The target is a winged helix-turn-helix domain-containing protein.

Target sequence: MEFIKPRRKITYKERIQQIGELLNKYGEVSQIDLFKKWQITPHYIRTLLLYAKQVYTYAEYDEENGVLYIPERKQKGEASNE

Starting antibody Fv, with heavy (HC) and light (LC) chains each numbered sequentially: VH: EVQLQESGPSLVKPSQTLSLTCSVTGDSITDGFWSWIRKFPGNKLEYMGYILFFGDTYYHPSLKSRISITRDTSKNQHYLQLSSVTTEDTATYYCANTDEGYWGEGTLVTVSA VL: DIVLTQSPATLSVTPGDSVSLSCRASQSVEPFLHWYQQKSHESPRLLIKYATFLESGIPSRFSGSGSGTDFTLSINSVETEDFGMYFCQQVSSKVLTFGGGTKLEIK

Folding the sequences together gives this model.
Amino acid sequence: MEFIKPRRKITYKERIQQIGELLNKYGEVSQIDLFKKWQITPHYIRTLLLYAKQVYTYAEYDEENGVLYIPERKQKGEASNE
Amino acid sequence: EVQLQESGPSLVKPSQTLSLTCSVTGDSITDGFWSWIRKFPGNKLEYMGYILFFGDTYYHPSLKSRISITRDTSKNQHYLQLSSVTTEDTATYYCANTDEGYWGEGTLVTVSA
Amino acid sequence: DIVLTQSPATLSVTPGDSVSLSCRASQSVEPFLHWYQQKSHESPRLLIKYATFLESGIPSRFSGSGSGTDFTLSINSVETEDFGMYFCQQVSSKVLTFGGGTKLEIK
């Protein structure tokens, strides 16, 4: 029998902060990646991304692909270490 | 430890409003999403709707004209109101946070003349 | 609305048999499909998240598979505690829906 994992519950404020960290590091953050990271309902993730867009005003939201991104970095198609 | 407990009347007359309360202990309802789900006679489940952390609500389209999910964050409670009930609304009603796996025990509500 | 069609409606088996339960969606929901078990007089219990991921505490005889619109819950060597209702649920859209359920019963 596997234990229920002991990970501390993540608050919505912490989720918004983590979205910002991923957004700034990689230039984008997707609904699919967050769903794999958090294992919560995609619609809740979508709501968090929309609120994150209001917090991180330099970002835009691609509704079709479920991606929050920084437009100046979209041309490269990936996060750059440079 | 998180506990969810449904409360409200077990018998409601047709055309009245069904009102249920979900009392939550051990977690804040201002975080995550909180749902109402019902199980009909014959073992069919319906996801009625949910309320998210800033109070946004989402409802099953078949219920949209009759359902309201609200909350009182000071009491850590969320509420279901279903207006204009008929005998087809007879079901066991559950409150839940399905992302976290939290479920109430369910409460049977019978709609009868 | 995304409609989930589960088949069969009832599946009668002897303990020890292996079984597969089907869930078909009216449009692609991959991977946003969950499986629940509900025994008599109990609340639903999440078994499988996101088509294939076994929830913590669920026996390894349960597994999920499928893609696009066609999903399967498999139970290797059914045990007596496994009898009950099984529901699939899609979480792809903002309107969440359940399938009609499959009753797993003792033959």
């Amino acid at each position: 029998m596997e234990f229920i994992k002991p990970r501390r519950k993540i608050t919505y404020k912490e989720r918004i902060q983590q979205i910002g960290e991923l957004l700034n590091k990689y230039g984008e953050v997707s609904q699919i990646d967050l769903f794999k990271k958090w294992q919560i309902t995609p619609h809740y993730i979508r709501t968090l991304l929309l609120y994150a867009k209001q917090v991180y005003t330099y970002a835009e939201y691609d509704e079709e692909n479920g991606v929050l991104y920084i437009p100046e970095r979209k041309q490269k198609g990936e996060a750059s270490n440079e | 430890e998180v506990q969810l407990q449904e409360s409200g009347p077990s018998l409601v007359k047709p055309s009245q409003t069904l009102s249920l309360t979900c009392s939550v202990t051990g977690d804040s309802i201002t975080d995550g999403f909180w749902s109402w789900i019902r199980k009909f006679p014959g073992n069919k489940l319906e996801y009625m709707g949910y309320i998210l952390f800033f109070g946004d609500t989402y409802y099953h389209p078949s219920l949209k004209s009759r359902i309201s999910i609200t909350r009182d964050t000071s009491k850590n409670q969320h509420y279901l109101q279903l207006s204009s009930v008929t005998t087809e609304d007879t079901a066991t009603y559950y409150c839940a946070n399905t992302d976290e796996g939290y479920w109430g025990e369910g409460t049977l509500v019978t709609v009868s003349a | 609305d995304i409609v989930l069609t589960q088949s069969p409606a009832t599946l009668s088996v002897t303990p020890g048999d292996s079984v597969s339960l089907s869930c078909r969606a009216s449009q692609s929901v991959e991977p946003f499909l969950h499986w629940y078990q509900q025994k008599s007089h109990e609340s639903p219990r999440l078994l499988i998240k996101y088509a294939t991921f076994l929830e913590s505490g669920i026996p390894s005889r349960f597994s999920g598979s499928g893609s696009g619109t066609d999903f399967t819950l498999s139970i290797n060597s059914v045990e007596t505690e496994d009898f009950g209702m099984y529901f699939c649920q899609q979480v792809s859209s903002k309107v969440l829906t359940f399938g009609g359920g499959t009753k797993l019963e003792i033959k």

All structures and binding effects here are computed and would need confirming by experiment.

## Step 1: HC 27 and HC 31

D to Y at HC position 27 and D to N at HC position 31, both in CDR-H1, have a predicted consequence for complex formation: a loss. In the template, HC D27 forms a salt bridge with target K9, while HC D31 hydrogen-bonds to target Y44 and the backbone of Y12. The variant has no reliable pose, but removing negative charge beside a lysine is a plausible cause. The starting design remains the template.

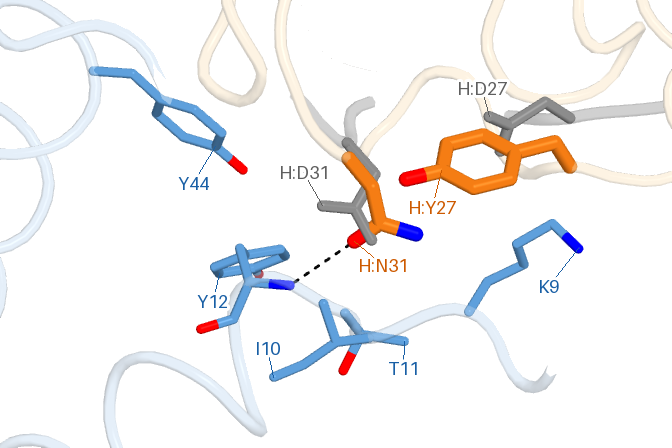
HC D to Y at 27 and D to N at 31 near target K9, Y12 and Y44, with old side chains gray, new ones orange and target residues blue. Here and below, any dashes link polar atoms that lie close in one sampled model; the text counts only contacts that most of the models share.

## Step 2: HC 31 and LC 56

After D to Y at HC position 31 and S to Y at LC position 56, predicted affinity is lower. LC S56, in CDR-L2, has no lasting target contact, so suspicion falls on HC D31, whose polar contacts tyrosine may not reproduce. The model cannot place this variant with confidence, and the template stands.

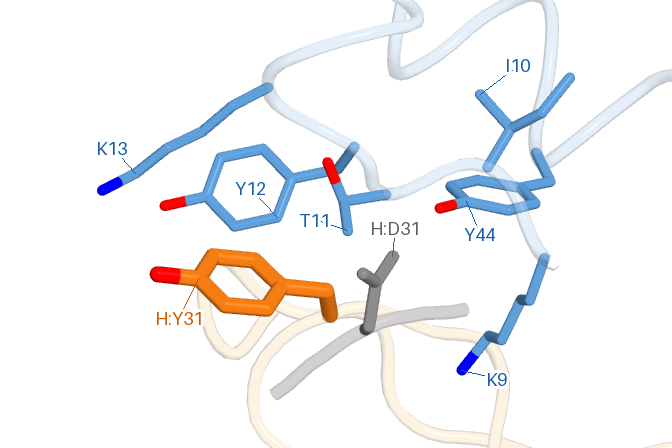
HC D to Y at 31, laid onto the template's pose, near target K9, Y12 and Y44.

## Step 3: HC 50 and LC 49

According to the prediction, Y to F at HC position 50 with K to R at LC position 49 makes the binder worse at holding the target. HC Y50, in CDR-H2, rests against target H43, and framework LC K49 hydrogen-bonds to the backbone of target Q39. Losing a hydroxyl or enlarging the cation could disturb either contact, but the pose is too uncertain to say. Neither replacement is kept.

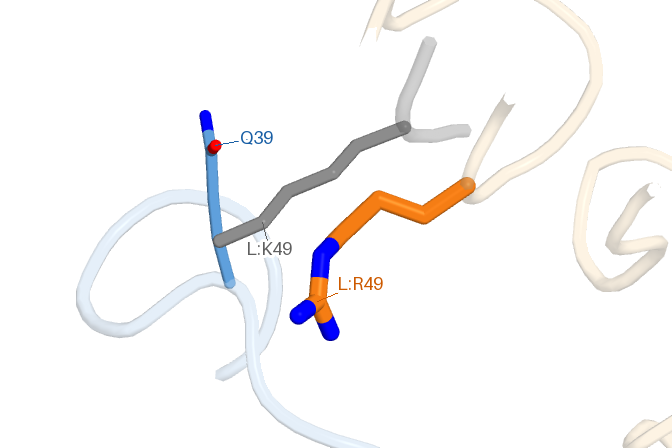
LC K to R at 49 beside target Q39.

## Step 4: HC 33 and HC 100

If F to L at HC position 33 and E to S at HC position 100 are made, binding is likely to be poorer. HC F33, in CDR-H1, lies against target T41, and HC E100, in CDR-H3, grazes target K9 and R15. The lost ring or the lost charge could matter, though no dependable pose emerges. The template is unchanged.

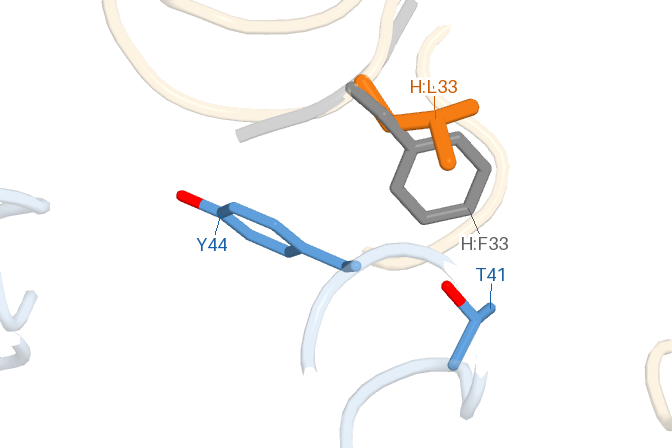
HC F to L at 33 near target T41 and Y44.

## Step 5: HC 32 and HC 53

As for G to Y at HC position 32 with F to V at HC position 53, the binder ends up with weaker predicted binding. The HC G32 backbone hydrogen-bonds to target Y44, and HC F53, in CDR-H2, nestles among target Y12, Y44, T47 and L48. Valine probably underfills that largely hydrophobic patch, while tyrosine may crowd CDR-H1. The pose is unresolved, and both are dropped.

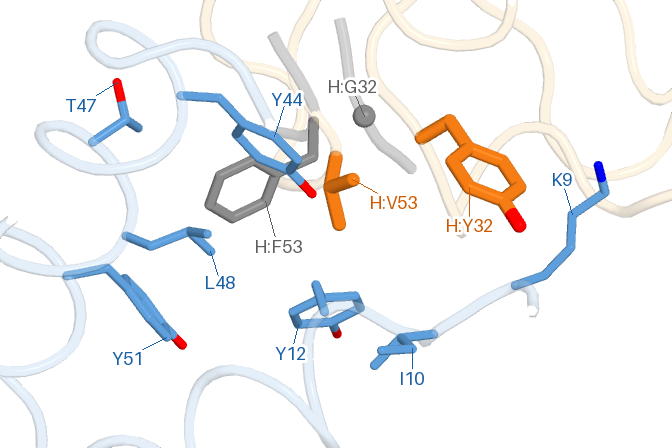
HC G to Y at 32 and F to V at 53 near target Y12, Y44, T47 and L48.

## Step 6: HC 50 and LC 91

For Y to Q at HC position 50 and V to P at LC position 91, the computed effect on complex formation is a loss. In the template these residues meet target H43 and P42, respectively. Glutamine offers histidine no ring, and proline may distort CDR-L3, but no trustworthy pose tests either idea. The template stays.

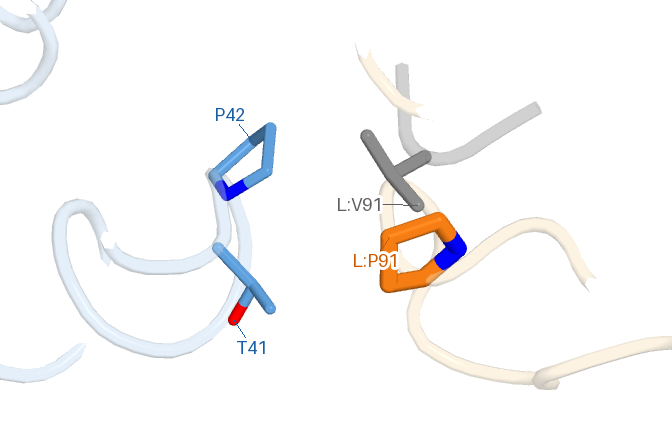
LC V to P at 91 near target T41 and P42.

## Step 7: HC 54 and LC 92

After F to Q at HC position 54 and S to L at LC position 92, modelled affinity is higher. HC 54, in CDR-H2, gives up packing against target Y51 and just brushes T47. LC 92, in CDR-L3, picks up a glancing contact with target P42. These contacts hardly explain the gain, but both replacements enter the template.

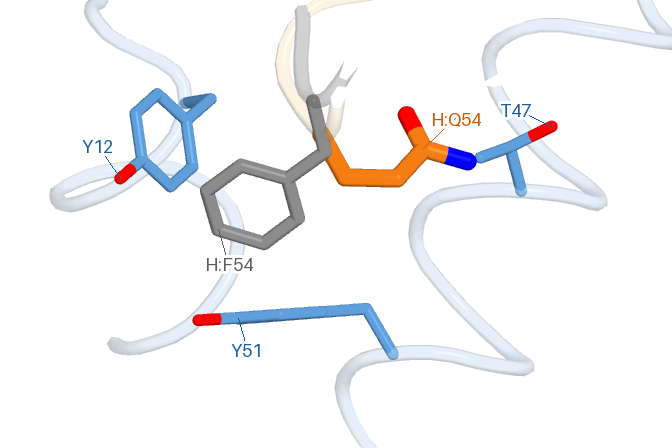
HC F to Q at 54 near target T47 and Y51.

## Step 8: HC 101 and LC 32

The prediction is that G to A at HC position 101 with F to Y at LC position 32 makes the binder better at holding the target. LC 32, in CDR-L1, keeps its ring against target F35 and P42, and HC 101 stays off the interface. Elsewhere, HC G32 loses its hydrogen bond to target Y44, and HC F33 leaves target T41. Alanine might stiffen CDR-H3, but the contacts reveal no cause. Both are carried forward.

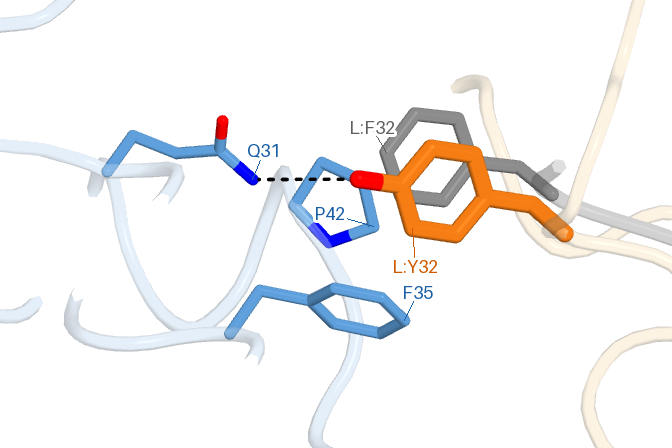
LC F to Y at 32 near target Q31, F35 and P42.

## Step 9: HC 53 and LC 94

With F to Y at HC position 53 and K to E at LC position 94, binding is likely to be comparable. The tyrosine hydrogen-bonds to target T47 and the L48 backbone but loses the phenylalanine's contact with target Y51. In CDR-L3, glutamate still meets target H43 and removes a positive charge near target R46. The cost of burying a hydroxyl may offset these apparent benefits. The template is retained.

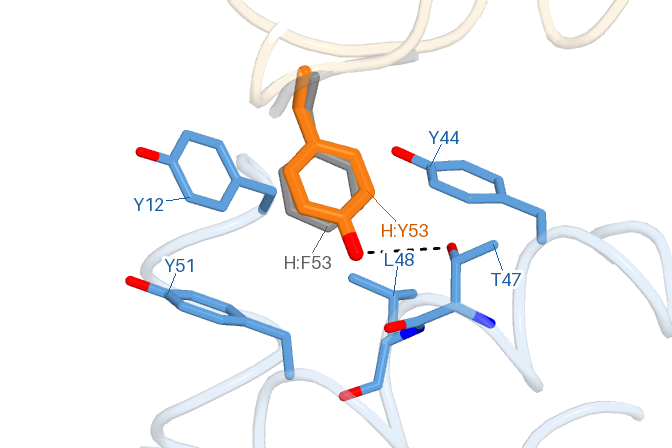
HC F to Y at 53 among target Y12, Y44, T47, L48 and Y51.

## Step 10: HC 27 and HC 99

As for D to I at HC position 27 with D to Y at HC position 99, predicted binding ends up far worse. Isoleucine cannot form the salt bridge with target K9. HC D99, in CDR-H3, only skims target I40, T41 and Y44 in this template, yet may leave little room for a ring. No credible pose is found, and both are discarded.

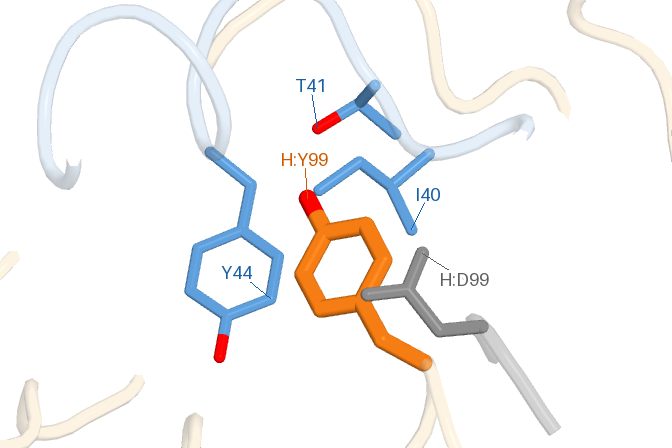
HC D to Y at 99 near target I40, T41 and Y44.

## Step 11: LC 53 and LC 96

F to T at LC position 53 and L to H at LC position 96 have a predicted consequence for complex formation: a gain. LC 53, in CDR-L2, trades packing against target F3 for a light touch on Q39. LC 96, in CDR-L3, now just reaches target T41. Polar side chains may suit these polar neighbors, though such faint contacts are thin evidence. Both join the template.

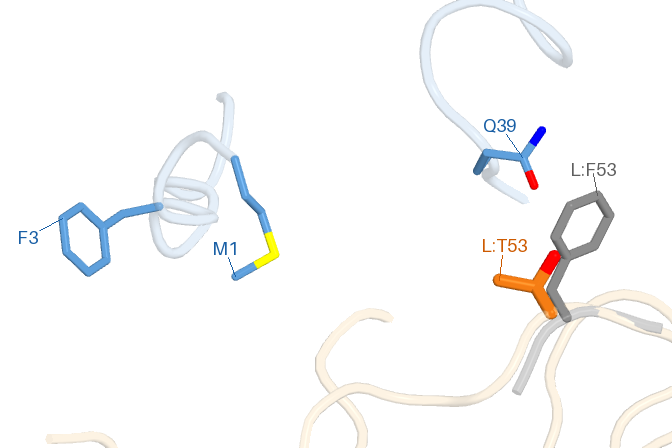
LC F to T at 53 near target F3 and Q39.

## Step 12: LC 91 and LC 94

After V to A at LC position 91 and K to L at LC position 94, computed affinity is much lower. Valine sits firmly against target T41, whereas alanine only grazes T41 and P42. Leucine preserves the lysine's contact with target H43, so underpacking at LC 91 is the likelier cause. The template stands.

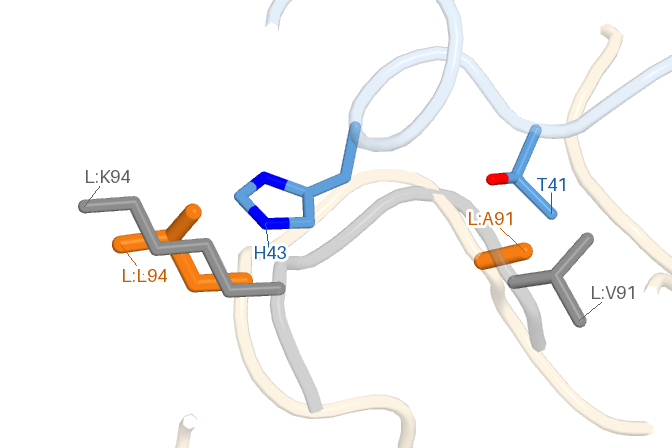
LC V to A at 91 and K to L at 94 near target T41 and H43.

## Step 13: HC 50, HC 54 and HC 99

According to the prediction, Y to R at HC position 50, Q to N at HC position 54 and D to M at HC position 99 make the binder far worse at holding the target. In the template, HC Y50 meets target H43, HC Q54 brushes target T47, and HC D99 lies against target Y44. The lost ring and aspartate are natural suspects, but the pose is unreliable. None is kept.

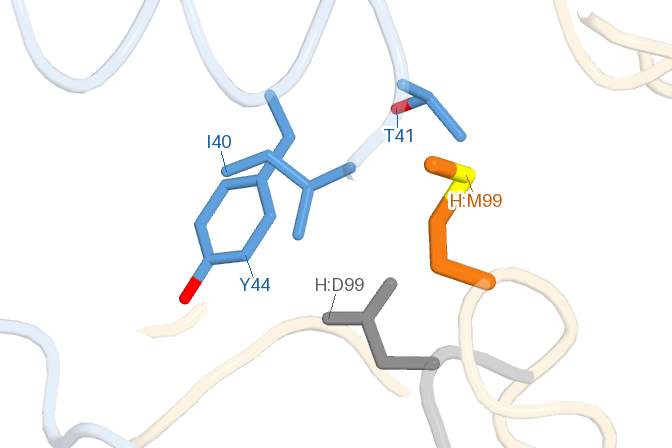
HC D to M at 99, laid onto the template's pose, near target I40, T41 and Y44.

## Step 14: HC 99 and LC 91

If D to Y at HC position 99 and V to S at LC position 91 are made, binding is likely to be much poorer. The tyrosine loses the aspartate's contact with target Y44, and serine only skims target T41 and P42. LC Y50 also lets go of target I40, and HC F53 of target Y51, suggesting that the interface loosens more widely. The template is unchanged.

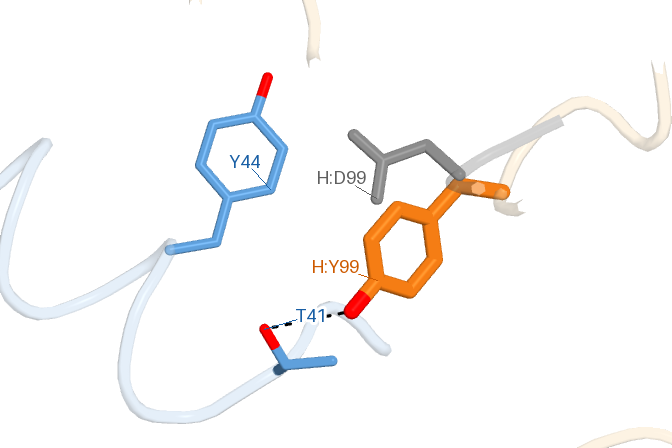
HC D to Y at 99 near target T41 and Y44.

## Step 15: HC 29, HC 30 and HC 52

As for I to V at HC position 29, T to S at HC position 30 and L to D at HC position 52, the binder ends up with better predicted binding. In CDR-H1, HC 29 still makes no lasting contact and HC 30 still grazes target Y12. In CDR-H2, aspartate largely withdraws from target T47, while HC F33 settles against target H43 and T47, perhaps using the vacated space. HC Y58 loses its packing with target H43, and LC Y50 its hydrogen bond to target I40. All three replacements are adopted.

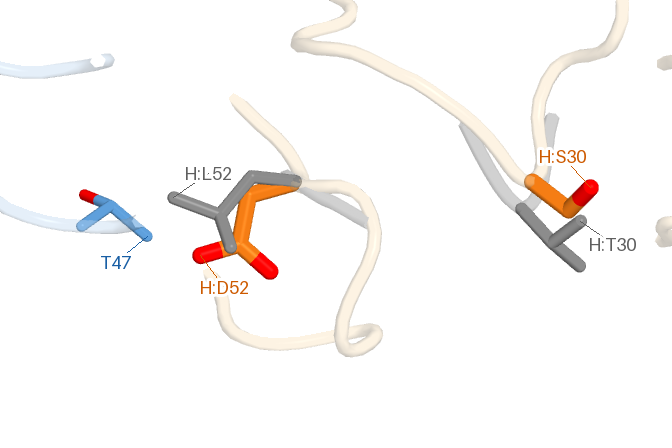
HC L to D at 52 and T to S at 30, with target T47.

## Step 16: HC 98 and LC 95

For T to I at HC position 98 and V to I at LC position 95, the computed effect on complex formation is a gain. Neither CDR3 position holds a steady target contact, before or after. However, HC D99 now packs against and hydrogen-bonds to target T41, and HC E100 meets target K9, which suggests a better-positioned CDR-H3. Both go into the template.

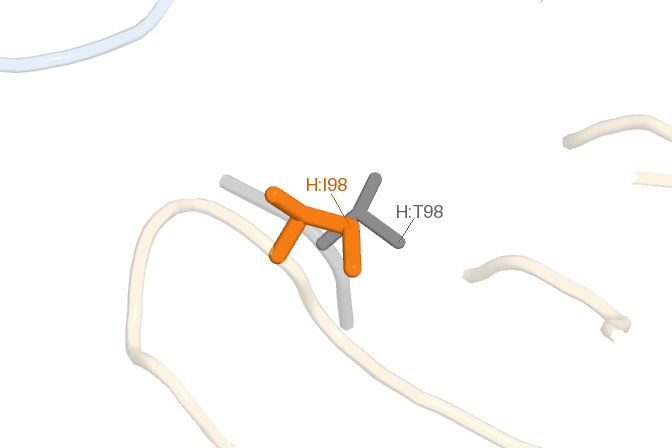
HC T to I at 98, with no target residue close enough to draw.

## Step 17: HC 33, HC 54 and HC 100

After F to V at HC position 33, Q to F at HC position 54 and E to D at HC position 100, predicted affinity is lower. Valine keeps target Y44 but loses H43 and T47. HC 54, now against target Y51 in the template, adds T47 as phenylalanine. HC D100 gains a salt bridge to target K9 as HC D31 loses its own, and LC K94 comes near the like-charged target R46. The lost ring at HC 33 plausibly outweighs the additions. None is adopted.

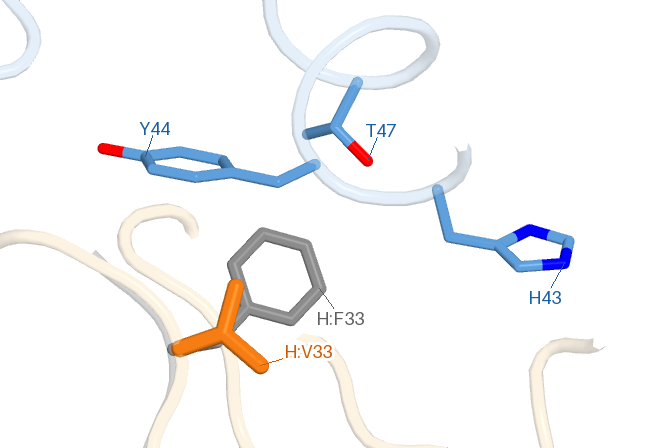
HC F to V at 33 near target H43, Y44 and T47.

## The resulting design

The best design is the template from step 16, which combines the replacements of steps 7, 8, 11, 15 and 16. It is predicted to bind far better than the start, with a confidently modelled interface.

Final sequence: VH: EVQLQESGPSLVKPSQTLSLTCSVTGDSVSDGFWSWIRKFPGNKLEYMGYIDFQGDTYYHPSLKSRISITRDTSKNQHYLQLSSVTTEDTATYYCANIDEAYWGEGTLVTVSA VL: DIVLTQSPATLSVTPGDSVSLSCRASQSVEPYLHWYQQKSHESPRLLIKYATTLESGIPSRFSGSGSGTDFTLSINSVETEDFGMYFCQQVLSKIHTFGGGTKLEIK

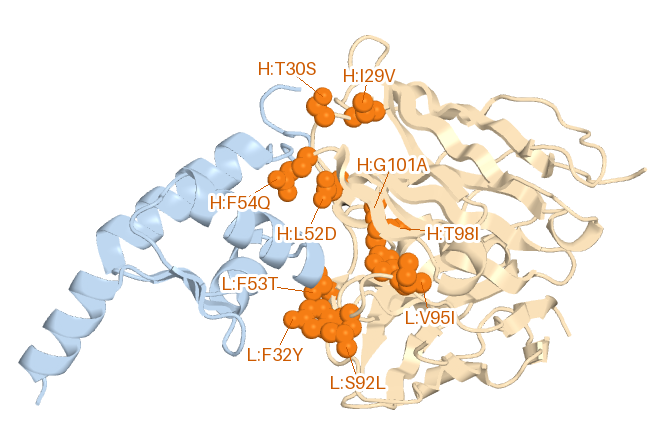
The whole final complex, with the target pale blue, the binder pale orange and side chains that differ from the start as orange spheres.

## What this target wants

Replacements always came in groups, so individual preferences are inferences. The predictions favor aspartates at HC 27 and HC 31 facing the loop residue K9 of the target, and another at HC 99 hydrogen-bonding to target T41, with LC V91 packed alongside.

The target's helical surfaces appear to want aromatic rings: HC F53 among target Y12, Y44, T47, L48 and Y51, HC F33 and HC Y50 around target H43, and LC Y32 against target F35 and P42. Tyrosine also seems tolerated at HC 53. LC Y50 adds hydrogen bonds to the target's loop backbone from Q39 to T41.

The predictions argue against neutralizing those aspartates, shrinking the rings at HC 33 and HC 53, or replacing HC Y50 or LC V91. They favor keeping this core and varying its surroundings, including smaller polar side chains at HC 52, HC 54 and LC 53 and loop positions with little direct target contact.